Client: Which surface of the target does this antibody Fv cover?

Consultant: It covers a short helix and the following loop on a DUF1883 domain-containing protein from Propionispira. Every structure and binding change here is computed, not measured in a lab.

Client: The target sequence is: MNFIKYDLGPVAGGNKVRVTLDIQANVMLMDRMNFSLYNDSLAFKYFGGYYKNSPVTIDVPDTDHWYVIIDLGGAAGPVKTTCSVIS

The starting design is: VH: QVQLQQSGGGSVKPGGSLKLSCSASGFSVSDSHFSWVRQTPEKRLEWVASMYQYGDTLYPDTVKGRFTISRDTVKNIVYLQMSSLRSEDTAMYYCVRYYRSYRYWGQGTTVTVSS VL: DVLLTQTPLSLPVSLGEQASISCRSSQSLFQFGGYHYLEWYLQKPGQSPKLLIYKASYRASGVPDRFSGSGSGTDFTLKISRVEAEDLGIYYCFQTAYFPRTFGGGTKLEIK

Predicted complex (target, then binder):
């Protein structure tokens, strides 16, 4: 499984996540339980989707421990990304 | 090499308790996603507990409140504590480790609940 | 709860024949991320179940390419292109799309 993980730690609901990409990718915001499910090839829930344009902004729905996962869907090549929490 | 060695099964009367053990080798239980799955004498399989990588647990309604999955990270063992046992809990119990696309199953431990 | 119905319950075959096993779900197993969260297991006599297929169509590590999974939505199929003696046993489908996670009732693959 080939993905980039950003462990954001605790993030308050109402903040946003800003991701920059140099290639189209799935950008998924998920809590720790759903990251565990994703990582084990099980059904999981997330916010976000597939993006062709940068930057990507995703609303944080609740206060929780959040991860951002960037997944190329099997595409190859180096990927330059950034990820930050903004209010 | 991942191995799961189970123990702790046996016979018990209705209302009794048992604690099943799943001893892990080749990896740490502290970072692992586990389930318990049981197989009835009729060969039906039923999921009965999960503990996710970071410690969250889930149970089906059929065992919620009666079964508890836990782990001991020093001894590297996953447990299933079963209480208020009923005859319908009679089954072969398997511990299952989830890791990426891999599913590792223990050898099974028989639990018999009868008067 | 999601009900998985497997057909047939028993499938007698001759060695070398193709076998096909169906699993029908009471609701779609398609989830976010673009996958159907259905697994296939084989339980050989006296052994624990072993994963064959995950996400409906992906072969698990070490599983021969004569095994293939297909299907979408509610209808899923496991095919064995050329049955070998080590393929005999009980096949289960298992859905991980919804809680509680549920198994199909099993299909026994046996010699004709």
């Amino acid at each position: 499984m080939n993905f980039i993980k950003y462990d954001l730690g605790p993030v308050a609901g109402g903040n946003k996540v800003r991701v920059t990409l140099d290639i189209q990718a799935n950008v998924m915001l998920m809590d720790r339980m759903n990251f565990s499910l994703y990582n084990d090839s099980l059904a999981f829930k997330y916010f976000g989707g597939y993006y062709k344009n940068s930057p990507v902004t995703i609303d944080v729905p609740d206060t929780d421990h959040w991860y951002v996962i960037i997944d190329l869907g099997g595409a190859a090549g180096p990927v330059k990304t950034t990820c930050s929490v903004i209010s | 090499q991942v191995q799961l060695q189970q123990s702790g099964g046996g016979s018990v009367k209705p209302g009794g308790s048992l604690k099943l053990s799943c001893s892990a080798s080749g990896f740490s239980v502290s970072d692992s996603h586990f389930s318990w799955v049981r197989q009835t004498p009729e060969k039906r399989l039923e999921w009965v507990a999960s503990m996710y990588q970071y410690g969250d647990t889930l149970y089906p309604d059929t065992v919620k409140g009666r079964f508890t999955i836990s782990r001991d990270t020093v001894k590297n063992i996953v447990y299933l504590q079963m209480s208020s046992l009923r005859s319908e809990d009679t089954a072969m119990y398997y511990c299952v480790r989830y890791y990426r696309s891999y599913r590792y199953w223990g050898q099974g431990t028989t639990v018999t609940v009868s008067s | 709860d999601v009900l998985l119905t497997q057909t047939p319950l028993s499938l007698p075959v001759s060695l070398g024949e193709q076998a096909s096993i169906s699993c029908r779900s009471s609701q779609s197993l398609f989830q976010f991320g673009g996958y159907h969260y259905l697994e296939w297991y084989l339980q050989k006599p006296g052994q624990s179940p072993k994963l064959l297929i995950y996400k409906a169509s992906y072969r698990a590590s070490g599983v021969p390419d004569r095994f293939s999974g297909s299907g979408s939505g509610t209808d899923f199929t496991l095919k064995i292109s050329r049955v070998e003696a080590e393929d005999l046993g009980i096949y289960y489908c298992f859905q991980t799309a919804y809680f509680p996670r549920t198994f199909g009732g099993g299909t026994k693959l046996e010699i004709k």

Consultant: Binder residues carry HC for heavy chain or LC for light chain, numbered sequentially along each. Unlabelled residues are the target's.

Client: Round one pairs HC Tyr98Thr with HC Ser101Gln in CDR-H3. The tyrosine rests against Asp40 and Leu42, and the serine grazes Ser41. What happens to engagement?

Consultant: Probably little change, so the start remains the working design. The threonine keeps Leu42 but loses Asp40, and the glutamine still grazes Ser41. The ring seems dispensable.

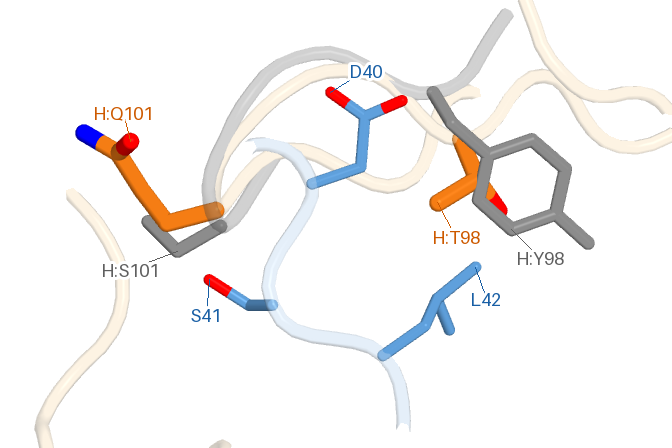
HC Tyr98Thr and HC Ser101Gln beside Asp40, Ser41 and Leu42, with old side chains gray, new ones orange and target residues blue. In every panel, a dashed line is a polar contact in that particular model; the text goes by what most predictions agree on, which may be fewer bonds.

Client: What would you expect from HC His33Asn with HC Arg103Lys? The CDR-H1 histidine hydrogen-bonds to Asp40, and the CDR-H3 arginine to that residue's backbone.

Consultant: Expect weaker binding. No reliable pose emerges, so contacts cannot explain the loss.

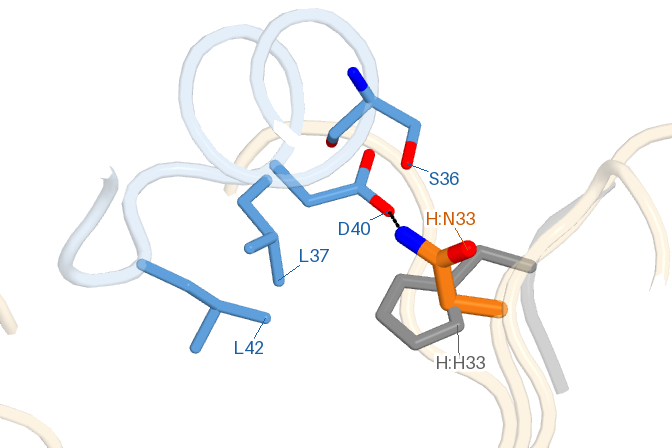
HC His33Asn near Ser36, Leu37, Asp40 and Leu42.

Client: Does HC Tyr54Phe with LC Tyr37Arg outperform the working design? The first tyrosine, in CDR-H2, touches Arg32 and hydrogen-bonds to Tyr67. The second, in CDR-L1, lies across Ser41, Leu42 and Ala43.

Consultant: No, it is predicted to do far worse, with no dependable pose. A charge beside Leu42 may be costly, but the swaps cannot be separated.

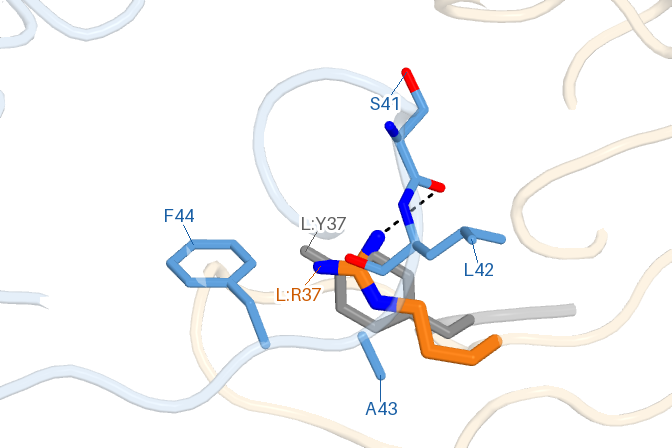
LC Tyr37Arg beside Ser41, Leu42, Ala43 and Phe44.

Client: Which way do HC His33Trp and HC Ser101Trp shift affinity? They replace the histidine bonded to Asp40 and the serine skimming Ser41.

Consultant: Predicted affinity drops sharply. The binder's placement is uncertain, so crowding by two bulky rings is only a guess.

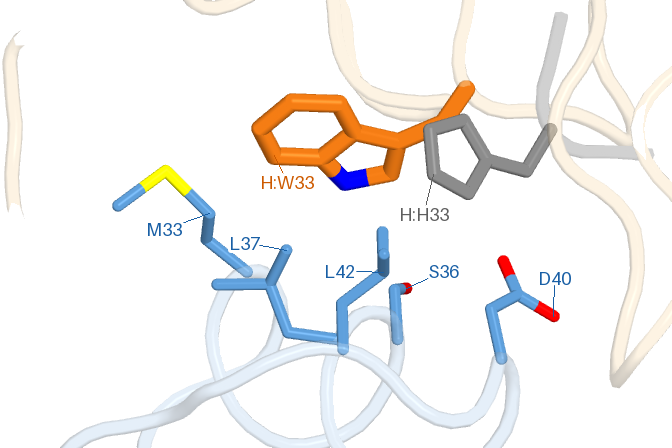
HC His33Trp near Ser36, Leu37, Asp40 and Leu42.

Client: HC Gln53 in CDR-H2 bonds through its backbone to Ser36, and LC Phe32 in CDR-L1 leans on Tyr46. What do HC Gln53Tyr and LC Phe32Gly do to engagement?

Consultant: Predicted engagement strengthens, and both swaps enter the working design. The tyrosine lies against Ser36, while the glycine only brushes Phe44 and Tyr46. HC His33 gains a Ser36 hydrogen bond and contact with Leu37, suggesting a closer fit on the helix.

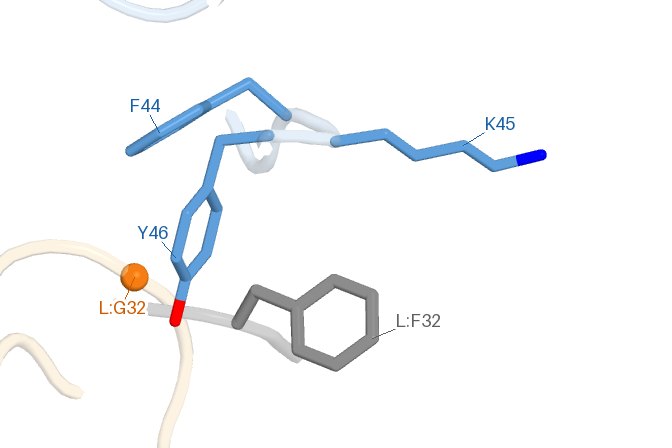
LC Phe32Gly beside Phe44, Lys45 and Tyr46.

Client: What would you expect from HC Tyr54Asp with LC Gly34Ile? The tyrosine now bonds to Arg32 and touches Met33, while the CDR-L1 glycine has no lasting contact.

Consultant: Expect stronger binding, so both carry forward. The aspartate retains only Met33, and the isoleucine reaches Asn26 and Asp71 on the target's strands. That wider footprint may help, though neither swap is assessed alone.

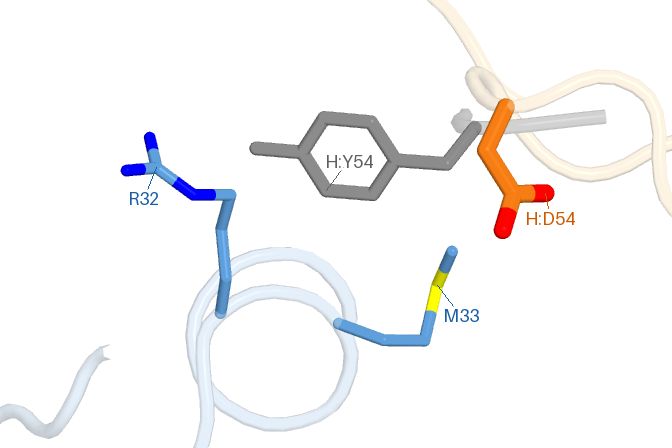
HC Tyr54Asp beside Arg32 and Met33.

Client: LC Tyr37 spans Ser41 through Phe44, and framework residue LC Tyr54 meets Ser41. Do LC Tyr37Glu and LC Tyr54Gly beat the working design?

Consultant: No, modelled binding is far weaker. The glutamate scarcely reaches Ser41 and Phe44, and the glycine has no stable contact. Stripping both rings probably leaves the target loop poorly covered.

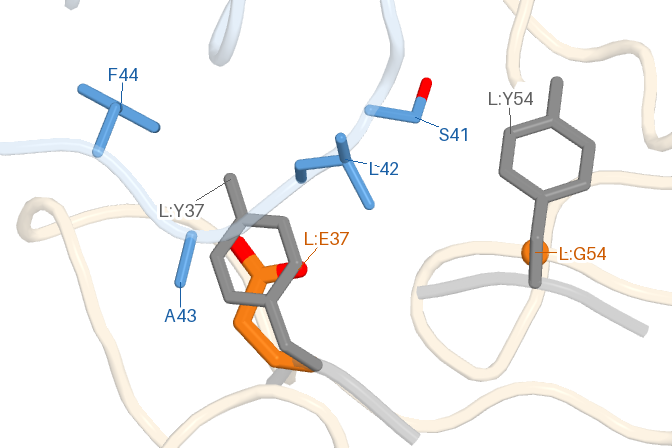
LC Tyr37Glu and LC Tyr54Gly beside Ser41 through Phe44.

Client: HC Tyr52 in CDR-H2 covers Met33 and Leu37, and LC Tyr35 in CDR-L1 hydrogen-bonds to Asp71. Where does affinity go with HC Tyr52Leu and LC Tyr35Asp?

Consultant: Downward, by prediction. The leucine keeps only Met33, and the aspartate loses steady contact with the target, plausibly because Asp71 repels it.

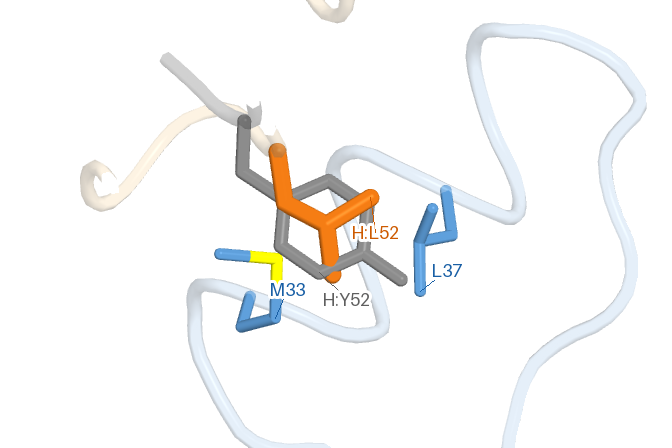
HC Tyr52Leu beside Met33 and Leu37.

Client: How do HC Tyr98Arg and LC Tyr35Arg affect engagement? These tyrosines contact Leu42 and Asp71, respectively.

Consultant: Computed engagement is much weaker, despite attractive new contacts. LC Arg35 forms a salt bridge with Asp71, and HC Arg98 bonds to the backbone of Asp40 and Ser41. However, HC Arg103 loses its bonds to that same backbone, so the two HC arginines may compete.

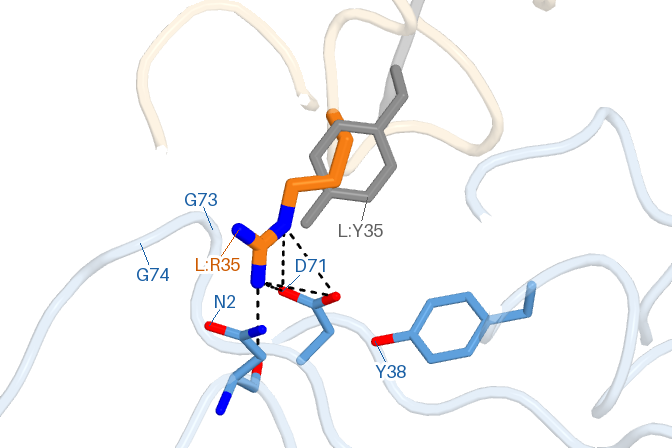
LC Tyr35Arg near Tyr38, Asp71 and Gly73.

Client: What would you expect from HC Tyr52Gln with HC Tyr53Gln? Both rings touch Met33, with the first also on Leu37 and the second on Ser36.

Consultant: Expect roughly unchanged binding, so the working design stays. HC Gln52 keeps Met33, and HC Gln53 hydrogen-bonds to Ser36, perhaps offsetting the lost packing.

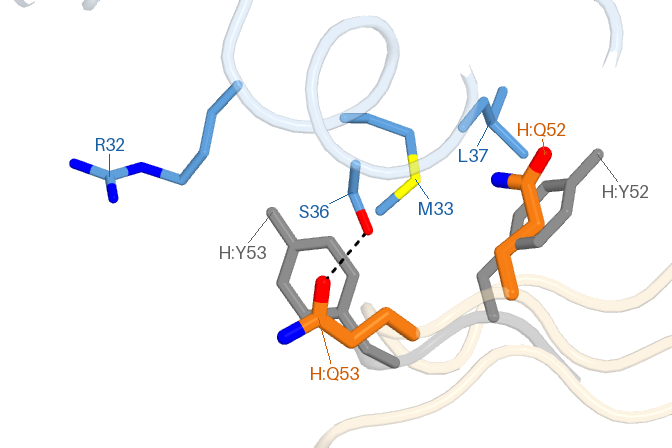
HC Tyr52Gln and HC Tyr53Gln beside Met33, Ser36 and Leu37.

Client: HC Asp54 touches Met33, and HC Arg103 bonds to the backbone of Asp40 and Ser41. Is HC Asp54Glu with HC Arg103Leu an improvement?

Consultant: No, it is predicted to bind far worse, without a trustworthy pose. Leucine's side chain cannot make those hydrogen bonds, which is one possible cause.

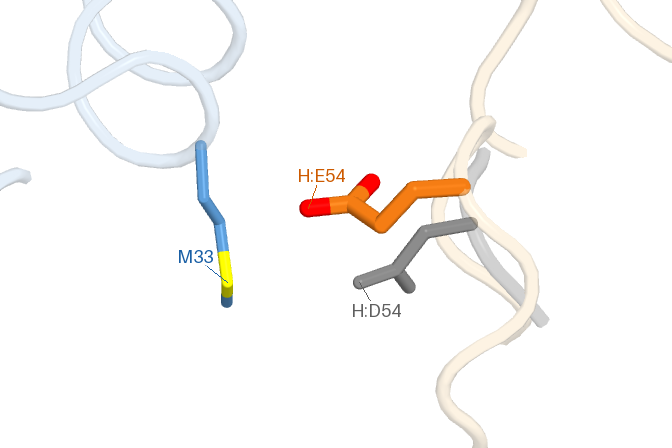
HC Asp54Glu beside Met33.

Client: Which way does affinity move with HC His33Ser and HC Arg103Lys? The histidine now bonds to Ser36 and touches Leu37 and Asp40, while the arginine holds the Asp40 and Ser41 backbone.

Consultant: Steeply downward in the prediction, with no settled pose to interpret. Lysine keeps the charge but may be a poor substitute for arginine's broad array of hydrogen-bond donors. The serine could also contribute.

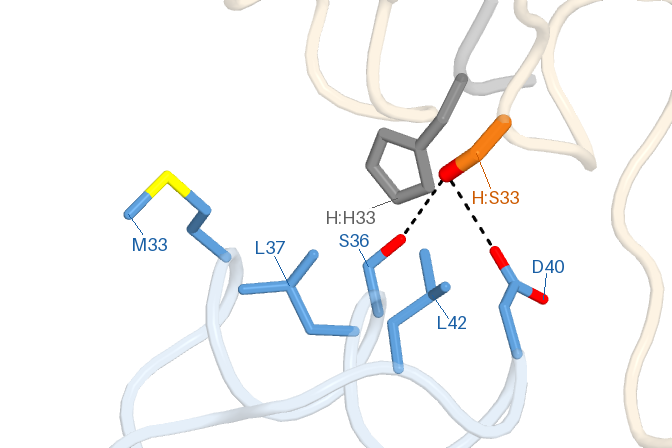
HC His33Ser near Ser36, Leu37, Asp40 and Leu42.

Client: HC Tyr99 in CDR-H3 grazes Asp40, and LC Thr96 in CDR-L3 sits against Leu42. What follows for engagement from HC Tyr99Gly and LC Thr96Ala?

Consultant: Weaker engagement is predicted. The glycine skims Asn39 and Asp40, the alanine gives up Leu42, and HC Arg100 loses its backbone bond to Asp40. Glycine's flexibility may unsettle CDR-H3.

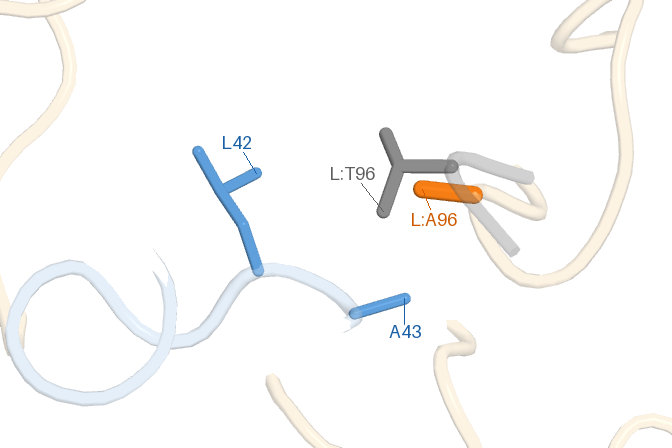
LC Thr96Ala beside Leu42 and Ala43.

Client: What would you expect from LC Gly32Asn with LC Tyr35Phe? The glycine brushes Met28, Phe44 and Tyr46, and the tyrosine bonds to Asp71.

Consultant: Expect similar binding, so neither is kept. The asparagine bonds to Phe44's backbone and to Tyr46, while the phenylalanine trades Asp71 for Tyr38 and Phe44. Gains and losses seem to cancel.

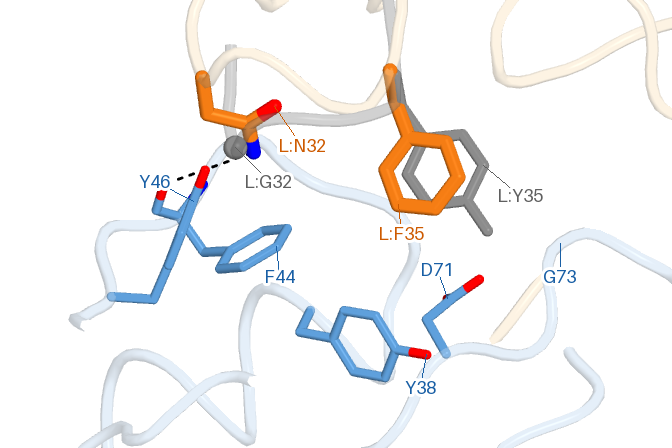
LC Gly32Asn and LC Tyr35Phe near Tyr38, Phe44, Tyr46 and Asp71.

Client: Does HC His33Tyr with LC Arg101Trp outperform the working design? The histidine contacts Ser36, Leu37 and Asp40, and the CDR-L3 arginine just reaches Leu42.

Consultant: Yes, it is predicted to bind better, and both swaps are kept. Both rings press against Leu42, and HC Tyr33 also meets Leu37. HC Tyr53 gains hydrogen bonds to Asp40 and the Ser36 backbone. Enclosing a hydrophobic leucine between aromatic rings plausibly helps, though the credit belongs to the pair.

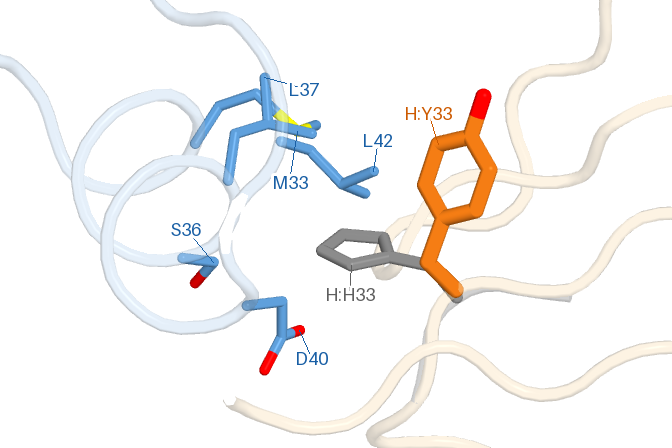
HC His33Tyr near Ser36, Leu37, Asp40 and Leu42.

Client: Where do LC Tyr37Phe and LC Thr96Ile take affinity? The tyrosine covers Ser41 through Phe44, and the threonine now only skims Leu42 and Ala43.

Consultant: Neither way, as predicted affinity is about level, and the working design stands. Phenylalanine covers the same residues and isoleucine stays peripheral, so the tyrosine's hydroxyl looks unnecessary.

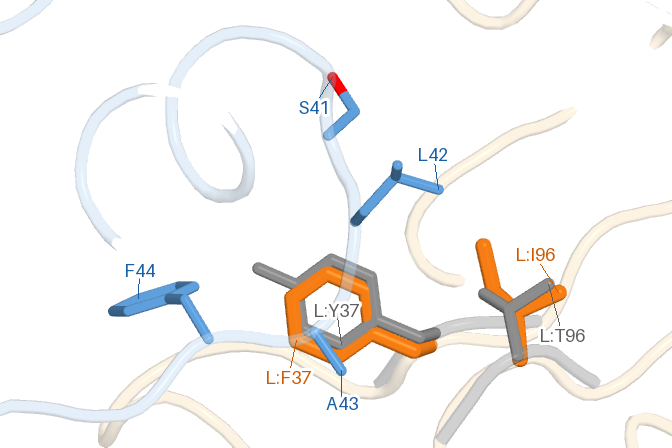
LC Tyr37Phe and LC Thr96Ile beside Ser41 through Phe44.

Client: This round pairs LC Gly33Tyr with LC Tyr37Met. The CDR-L1 glycine grazes Tyr46, and the tyrosine still spans Ser41 through Phe44. What happens to engagement?

Consultant: Little change is predicted, so neither is adopted. The new tyrosine makes only glancing contacts, while methionine retains Leu42 and Ala43. Nonpolar cover there may be enough without a ring.

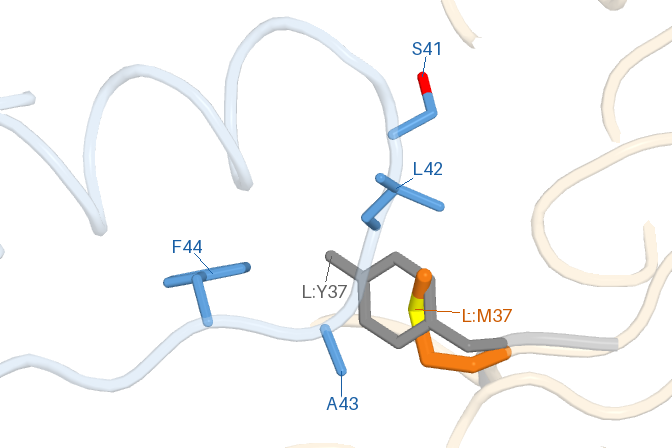
LC Tyr37Met beside Ser41, Leu42, Ala43 and Phe44.

Client: Which design comes out best overall?

Consultant: The one carrying HC His33Tyr, HC Gln53Tyr, HC Tyr54Asp, LC Phe32Gly, LC Gly34Ile and LC Arg101Trp. It is predicted to bind far better than the start, with a confidently modelled interface.

Its sequence is: VH: QVQLQQSGGGSVKPGGSLKLSCSASGFSVSDSYFSWVRQTPEKRLEWVASMYYDGDTLYPDTVKGRFTISRDTVKNIVYLQMSSLRSEDTAMYYCVRYYRSYRYWGQGTTVTVSS VL: DVLLTQTPLSLPVSLGEQASISCRSSQSLFQGGIYHYLEWYLQKPGQSPKLLIYKASYRASGVPDRFSGSGSGTDFTLKISRVEAEDLGIYYCFQTAYFPWTFGGGTKLEIK

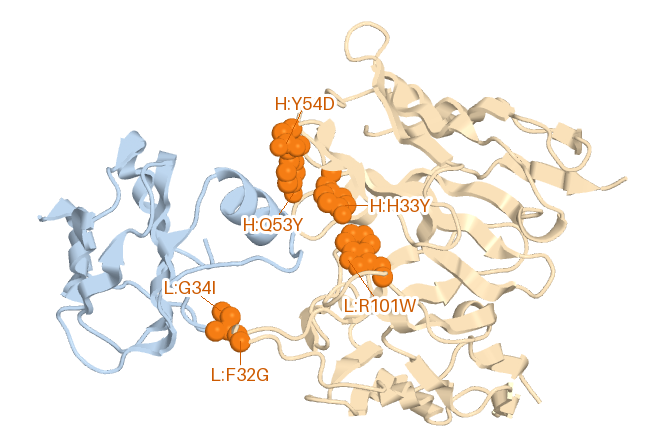
The whole final complex, with the target pale blue, the binder pale orange and side chains that differ from the start as orange spheres.

Client: So what does this target want from a binder?

Consultant: Since all swaps come in pairs, single-position preferences are inferences. The predictions favor aromatic cover of Leu37 and Leu42 by HC Tyr33 and LC Trp101, with a sizeable uncharged residue at LC 37, whether tyrosine, phenylalanine or methionine. They favor keeping HC Arg103 on the backbone of Asp40 and Ser41, and HC Tyr53 along the helix, although glutamines at HC 52 and 53 are tolerated together. At the edge, they favor LC Ile34 and an uncharged ring at LC 35 near Asp71.

They disfavor designs that put a charge at LC 35 or 37, replace HC Arg103, add arginine at HC 98, or place asparagine, serine or tryptophan at HC 33. Trimming HC Tyr99 and LC Thr96 together also looks costly, and a new salt bridge is no guarantee of better predicted binding.